# Mutating a minibinder against a histidine phosphatase family protein

The target is a histidine phosphatase family protein from Rhodospirillales.

Target sequence: MKTLLLLRHAKSDWSDPWLDDSDRPLAPRGKASAPVMGRYLKDKGLVPDLVLCSTARRAQETWDLVAPELAADPAPEIRLRKGLYAASSPALLAYLRRLPANAACVMLIGHNPEMEDLAHRLAGGGKAKALRRLAEKFPTAALAELRFEEDAWAEIGEGDGTLRRFVRPRDLN

Starting binder: GLTKDQKSGTYLRRRKRREKRLKLHAVLDTALFLASVYERMIRKQYRKYRKSGNQKHKRRAEKYTKVLLALHSFLKANSEEI

The two are predicted to dock like this:
């Protein structure tokens, strides 16, 4: 049994036209919503063993704001991966399939369109409300929870996941 | 064969929206790349202007800046997708 948490980075700041895209920080709205998502993760017991985070500044800042609110003990292992910046969803799936069997709950912090596409690719069904929300859009700071019956990540393929939750900042206080 | 949901008008509308969003992302990726290219070209022209005093470099930098600001406005208007 495996759990995959897909978290799209929170809202980025667009005030400076001279920044490289990978250097864009979170906007005030993103700085406000990321802790909300961290508290939600804690309240629902959605505690990752391993966090795979894009090297983009906005993704790292999202985790920096989520982690204190989640307050996991033990703290999850975090891995920063340049390959998660501008990845394709097939490449993300291939990477997930190489993860160790003892990582039971993995969080991926990344970008669209690949977060949205990966969620659609993996979900074979799920809660009706979650599926409707995902079908609309995968907005910044949104969280998808996918559950897999497989015991190894290498066994996971398209349509094998159950979408248990899809939660946006606007769905929470 | 398609499932009942996949044949419905709701399914087709959702598929079309996703396809349109993917095409938008390809355009946004191109705009991000071009913005980085223009930023570097502008900096290069201002360096040349500072070294030579030649107004041609300043005029080029100003022309390129208009393009960068237009690219940025487009990116900002679509920032929810990025």
């Amino acid at each position: 049994m495996k759990t995959l948490l897909l978290l799209r980075h929170a809202k980025s700041d667009w005030s400076d036209p001279w920044l490289d895209d990978s250097d864009r920080p979170l906007a005030p709205r993103g700085k406000a919503s990321a802790p909300v998502m961290g508290r939600y993760l804690k309240d629902k017991g959605l505690v990752p063993d391993l966090v795979l985070c894009s090297t983009a500044r906005r993704a790292q800042e999202t985790w920096d704001l989520v982690a204190p609110e989640l307050a996991a003990d033990p703290a999850p292992e975090i891995r920063l991966r340049k390959g998660l910046y501008a990845a394709s969803s097939p490449a993300l799936l291939a990477y997930l399939r190489r993860l160790p069997a003892n990582a039971a709950c993995v969080m991926l912090i990344g970008h669209n369109p690949e977060m949205e596409d990966l969620a659609h690719r993996l979900a074979g069904g799920g809660k009706a409300k979650a599926l409707r929300r995902l079908a609309e859009k995968f907005p910044t700071a949104a969280l998808a929870e996918l559950r897999f019956e497989e015991d190894a990540w290498a066994e996971i393929g398209e349509g094998d996941g159950t979408l248990r939750r899809f939660v946006r900042p606007r769905d929470l206080n | 064969g398609l499932t009942k949901d996949q044949k419905s008008g709701t399914y087709l509308r959702r598929r079309k929206r996703r396809e349109k969003r993917l095409k938008l992302h390809a355009v946004l990726d191109t705009a991000l790349f071009l913005a980085s290219v223009y930023e570097r070209m502008i900096r290069k022209q201002y360096r040349k202007y500072r070294k030579s005093g030649n107004q041609k470099h300043k005029r080029r930098a100003e022309k390129y800046t208009k393009v960068l600001l237009a690219l940025h406005s487009f990116l900002k208007a679509n920032s929810e997708e990025i």

All structures and binding changes here come from a model's predictions of each variant's interface, not from measurements.

## R to D at position 21

Changing the binder's R21 to D sharply decreases predicted affinity. This first-helix arginine forms a salt bridge with target E116 and a hydrogen bond to the target's E136 backbone. The mutant cannot be placed reliably, but short, acidic aspartate probably forfeits links that the starting design relies on.

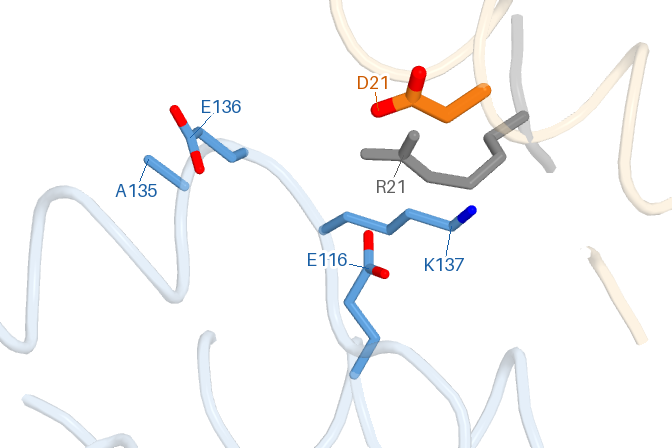
R to D at position 21, overlaid on the earlier pose, with the old side chain gray, the new one orange, and target residues including E116 and E136 blue. Only one of the repeated predictions is pictured each time, with dashes for its possible hydrogen bonds; the text goes by what most predictions agree on, which may be fewer bonds.

## H to Y at position 72

This design comes out far behind the start in the prediction. H72, on the binder's second helix, rests against target W14 and P17 and hydrogen-bonds to that tryptophan's backbone. Tyrosine may be too long to do both, though the mutant's pose is uncertain.

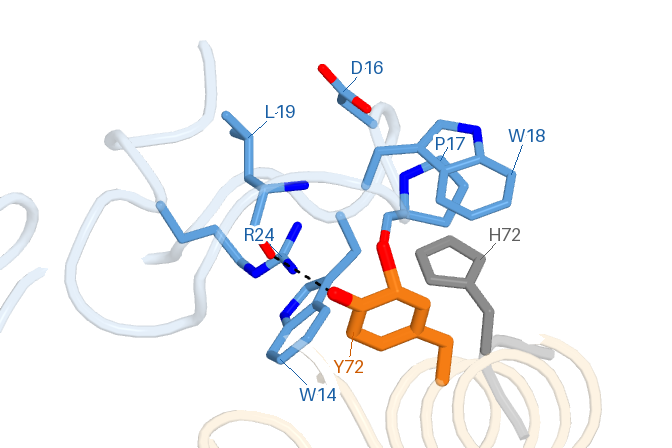
H to Y at position 72, near target W14 and P17.

## H to Q at position 25

With Q25, the binder is predicted to bind much more weakly. Its original H25 lies against target N112 and P113. No dependable pose emerges, but a flat ring plausibly fits there better than a flexible amide.

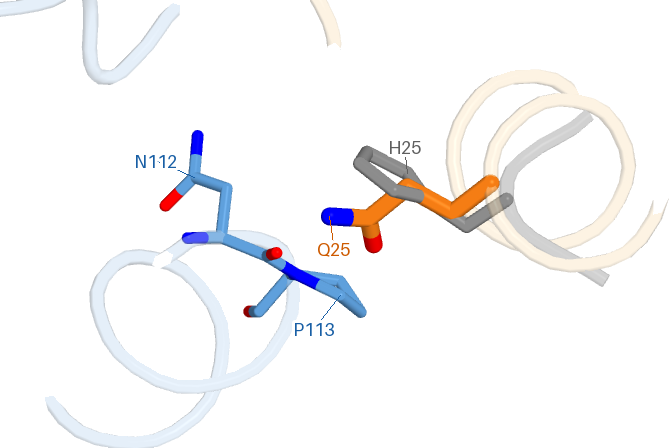
H to Q at position 25, overlaid on the earlier pose beside target N112 and P113.

## R to E at position 18, I to Y at 42, L to Y at 75, E to D at 81

Together these mutations make a far poorer predicted binder. In the start, R18 touches target H120, I42 and L75 meet target W18 and W14 respectively, and E81 links to target R8 and K137. Without a trustworthy new pose, the cause remains open.

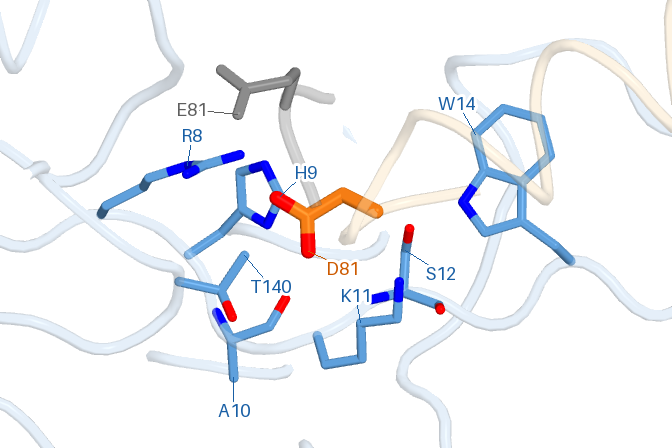
E to D at position 81, overlaid on the earlier pose near target R8 and K11.

## R to Q at position 18

This mutation is expected to hurt. The binder's R18 leans on target H120, and the smaller glutamine may offer less surface for contact, although the model cannot settle the mutant's placement.

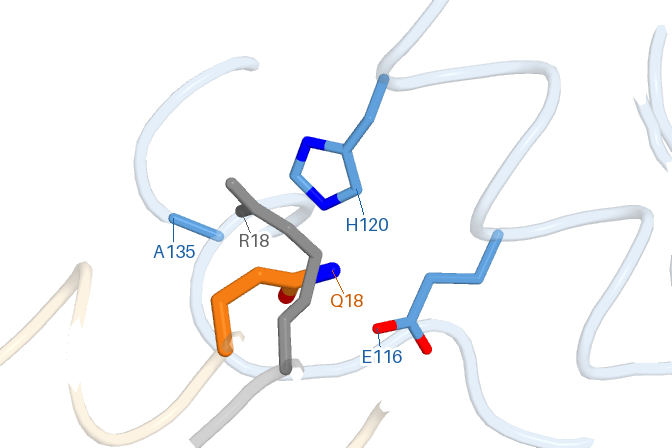
R to Q at position 18, near target E116, H120 and A135.

## E to N at position 81

Predicted affinity falls steeply with N81. The binder's E81 pairs with target K137, while its backbone hydrogen-bonds to target R8. The new pose is unreliable, but neutral asparagine cannot form the salt bridge, which may help anchor this end of the starting design.

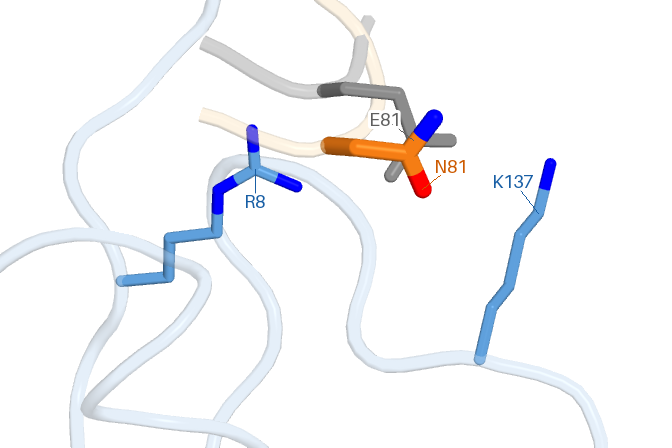
E to N at position 81, with target R8 and K137.

## L to R at position 2, R to F at 18, E to D at 80, E to Y at 81

The combination comes out behind the start in the prediction. Binder position 2 still lacks a steady contact, while F18 meets target E116 and D117 as well as H120. D80 keeps its links to target R8 and K11 but trades the target's R29 for K137. Y81 loses the K137 salt bridge and only grazes target R8 and N112.

The binder also shifts. Its Y11 reaches target R121, A123 and G159, while its R14, L22 and H25 lose contacts. No single mutation can be blamed.

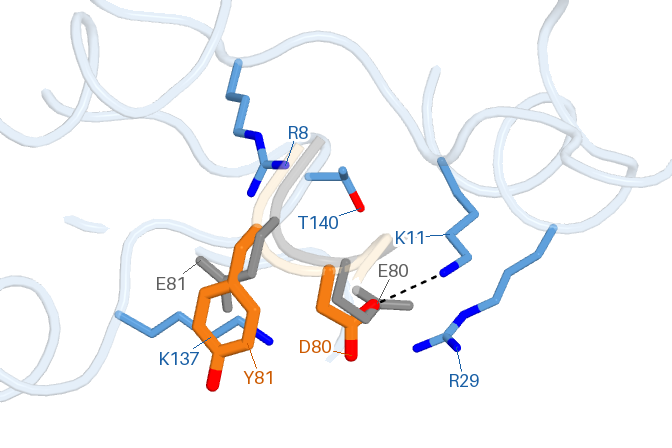
E to D at position 80 and E to Y at 81, near target R8, K11, R29 and K137.

## L to R at position 32, H to F at 72, L to F at 75, I to W at 82

This design is predicted to bind far more weakly, leaving the start as the best design so far. The original L32 touches target D21, while H72, L75 and I82 gather around target W14. Larger rings might crowd that tryptophan, but the pose is too uncertain to tell.

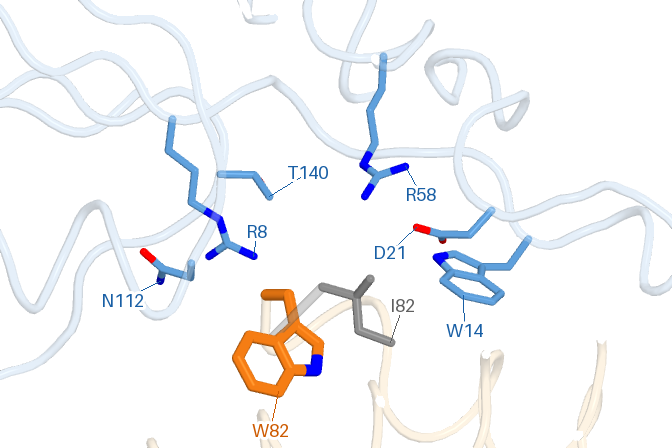
I to W at position 82, overlaid on the earlier pose near target R8, W14 and D21.

## I to A at position 42

Alanine here gives a better predicted binder and is carried forward. Like isoleucine, it touches target W18, and the binder's R43 now also contacts W18 and hydrogen-bonds to its backbone. The smaller side chain may let the helix settle closer. Elsewhere, binder R14 loosens from target A135, and binder E81 loses its hydrogen bond to target R8.

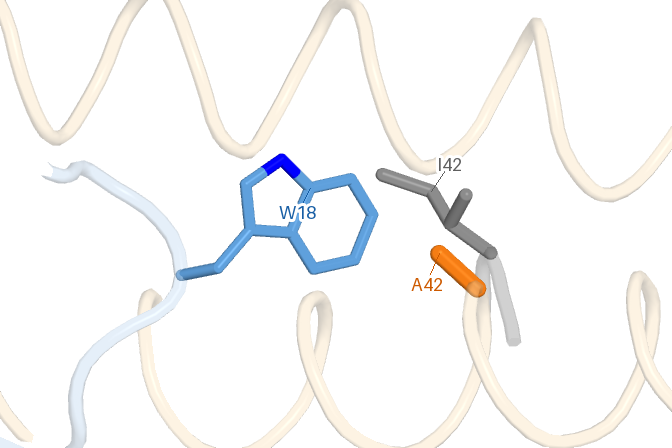
I to A at position 42, beside target W18.

## R to D at position 21, H to R at 25, L to W at 69, H to M at 72

Against the A42 design, predicted affinity decreases greatly, so these mutations are dropped. The replaced residues contact target E116, E136, N112, P113, P17 and W14, and the mutant has no reliable pose. D21 was costly alone, but the other mutations may contribute.

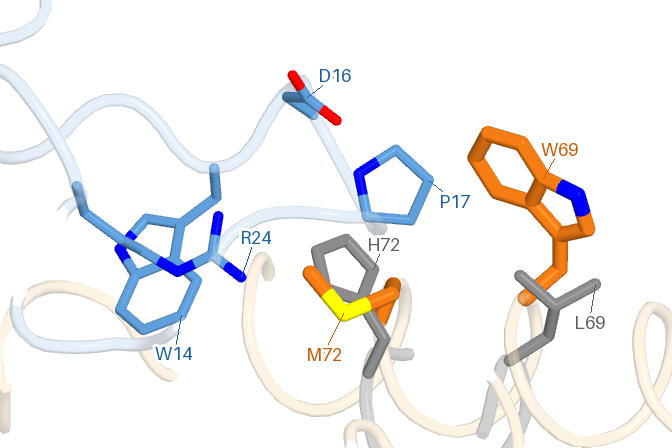
H to M at position 72 and L to W at 69, near target W14 and P17.

## D to Y at position 5, R to W at 14

This pair comes out far ahead in the prediction and joins A42 in the best design so far. D5, in the binder's opening loop, had no steady partner. Y5 nestles against target A123, G124 and L131, hydrogen-bonding to the target's H120 and, backbone to backbone, to G124.

Where R14 only brushed target A135, the binder's W14 lies against target E116, H120 and A135, hydrogen-bonding to the first two. Binder T3 and R17 gain contacts too. Both new rings combine broad surfaces with polar groups, which probably suits this patch, though their contributions cannot be separated.

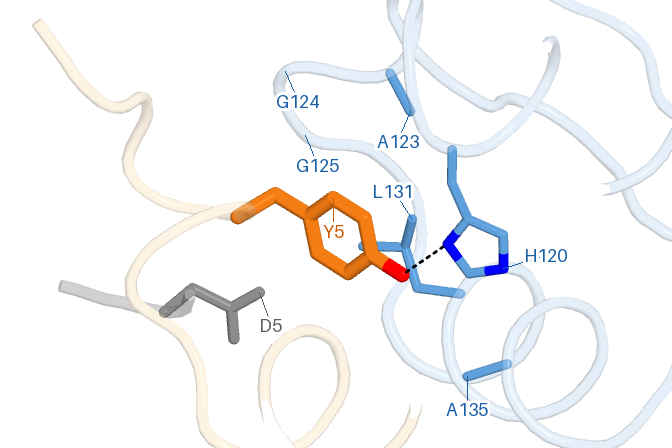
D to Y at position 5, with the old binder overlaid on the new pose, near target H120, A123, G124 and L131.

## E to Y at position 81

Predicted affinity is essentially unchanged, and E81 stays. By now the glutamate only skims target R8 and N112, as does tyrosine, so there is probably little to lose. Binder E80 gives up its salt bridge to target K11 without evident cost.

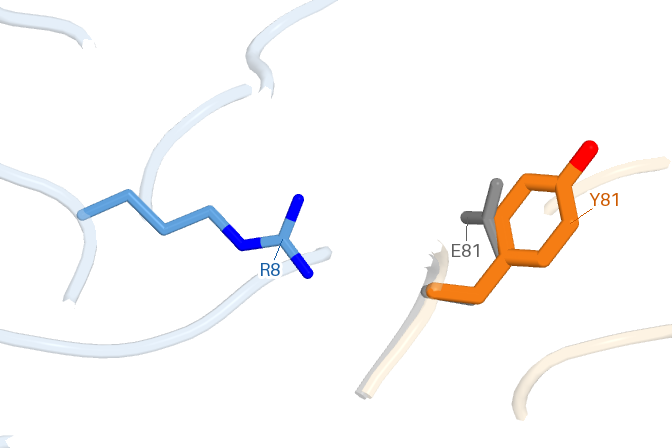
E to Y at position 81, beside target R8.

## R to K at position 43

Lysine comes out about level in the prediction, so R43 remains. K43 still touches target W18 but lacks arginine's hydrogen bond to its backbone, and binder E80 parts from target K11. Neither link appears essential here.

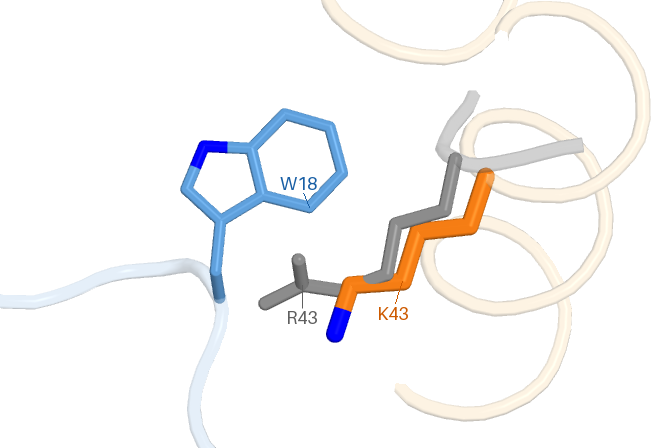
R to K at position 43, beside target W18.

## T to S at position 3, R to F at 18, R to E at 21, E to R at 39

This design is predicted to bind more tightly and becomes the best design so far. Binder E39 sat near target D20, another negative charge. R39 instead forms a salt bridge with D20 and hydrogen-bonds to the backbones of target P17, W18 and L19.

F18 exchanges arginine's salt bridge to target D117 for close contact with target P113, E116 and D117. S3 still touches target G124 but not G159. E21 replaces a salt bridge to target E116 with a like charge. The improved charge match at 39 may offset that, but no design isolates it.

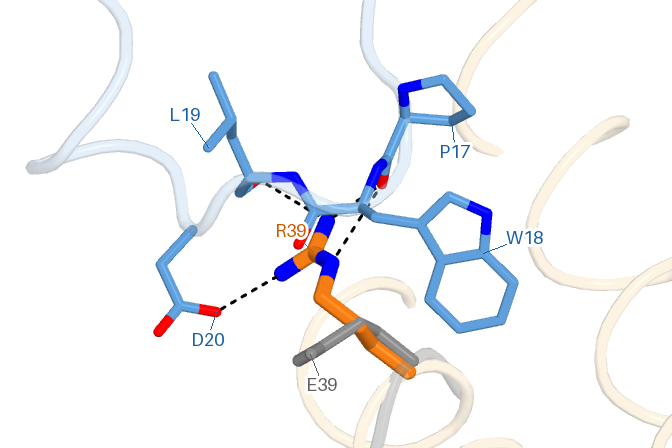
E to R at position 39, with target P17, W18, L19 and D20.

## S to T at position 3, V to I at 37

These mutations are expected to make little difference and are not kept. T3 regains contact with target G159, while binder Y5 loses its backbone hydrogen bond to target G124. Neither residue at position 37 steadily touches the target.

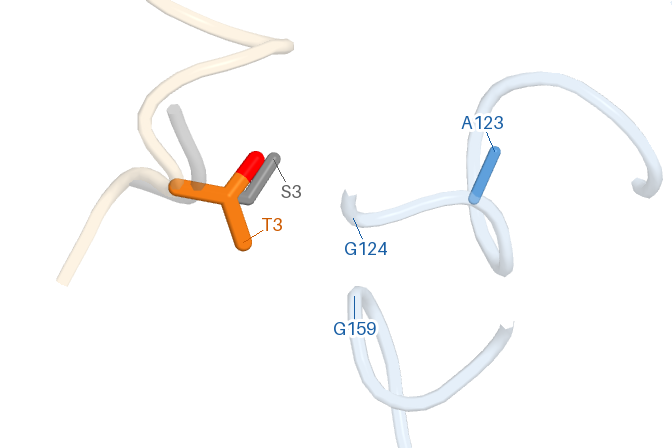
S to T at position 3, near target A123, G124 and G159.

## L to V at position 69

The V69 design is predicted to bind about as well, so leucine stays. The shorter valine no longer reaches target P17, but binder L68 picks up that contact, perhaps compensating.

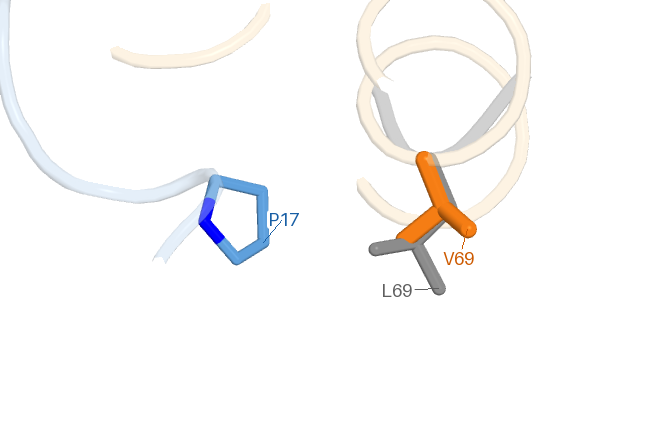
L to V at position 69, near target P17.

## What this target wants from a binder

The best design overall, a far better predicted binder than the start, carries S3, Y5, W14, F18, E21, R39 and A42.

Final binder: GLSKYQKSGTYLRWRKRFEKELKLHAVLDTALFLASVYRRMARKQYRKYRKSGNQKHKRRAEKYTKVLLALHSFLKANSEEI

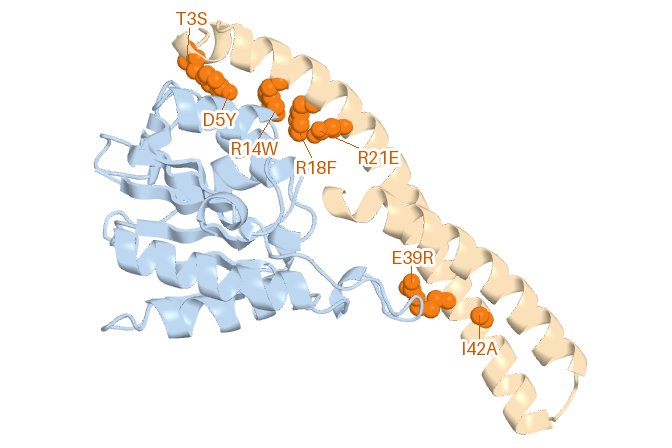
The final complex, with the target pale blue, the binder pale orange, and side chains that differ from the start as orange spheres.

The predictions favor a pair of hydrogen-bonding aromatics at binder positions 5 and 14, around target H120. Near target W18 and D20, they favor a small side chain at 42 and, on the evidence of a combined change, a positive one at 39. They also favor keeping histidine at 25, against target P113, and at 72, where it joins binder L75, K76 and I82 around target W14.

Conservative swaps at binder positions 3, 43 and 69 look tolerable. The predictions argue against glutamine at 18 or 25, tyrosine at 72 and aspartate at 21, although glutamate at 21 is accommodated alongside other mutations. Context also seems to matter at 81, where the predictions favor keeping the negative charge while it pairs with target K137, but tolerate tyrosine once that contact is gone.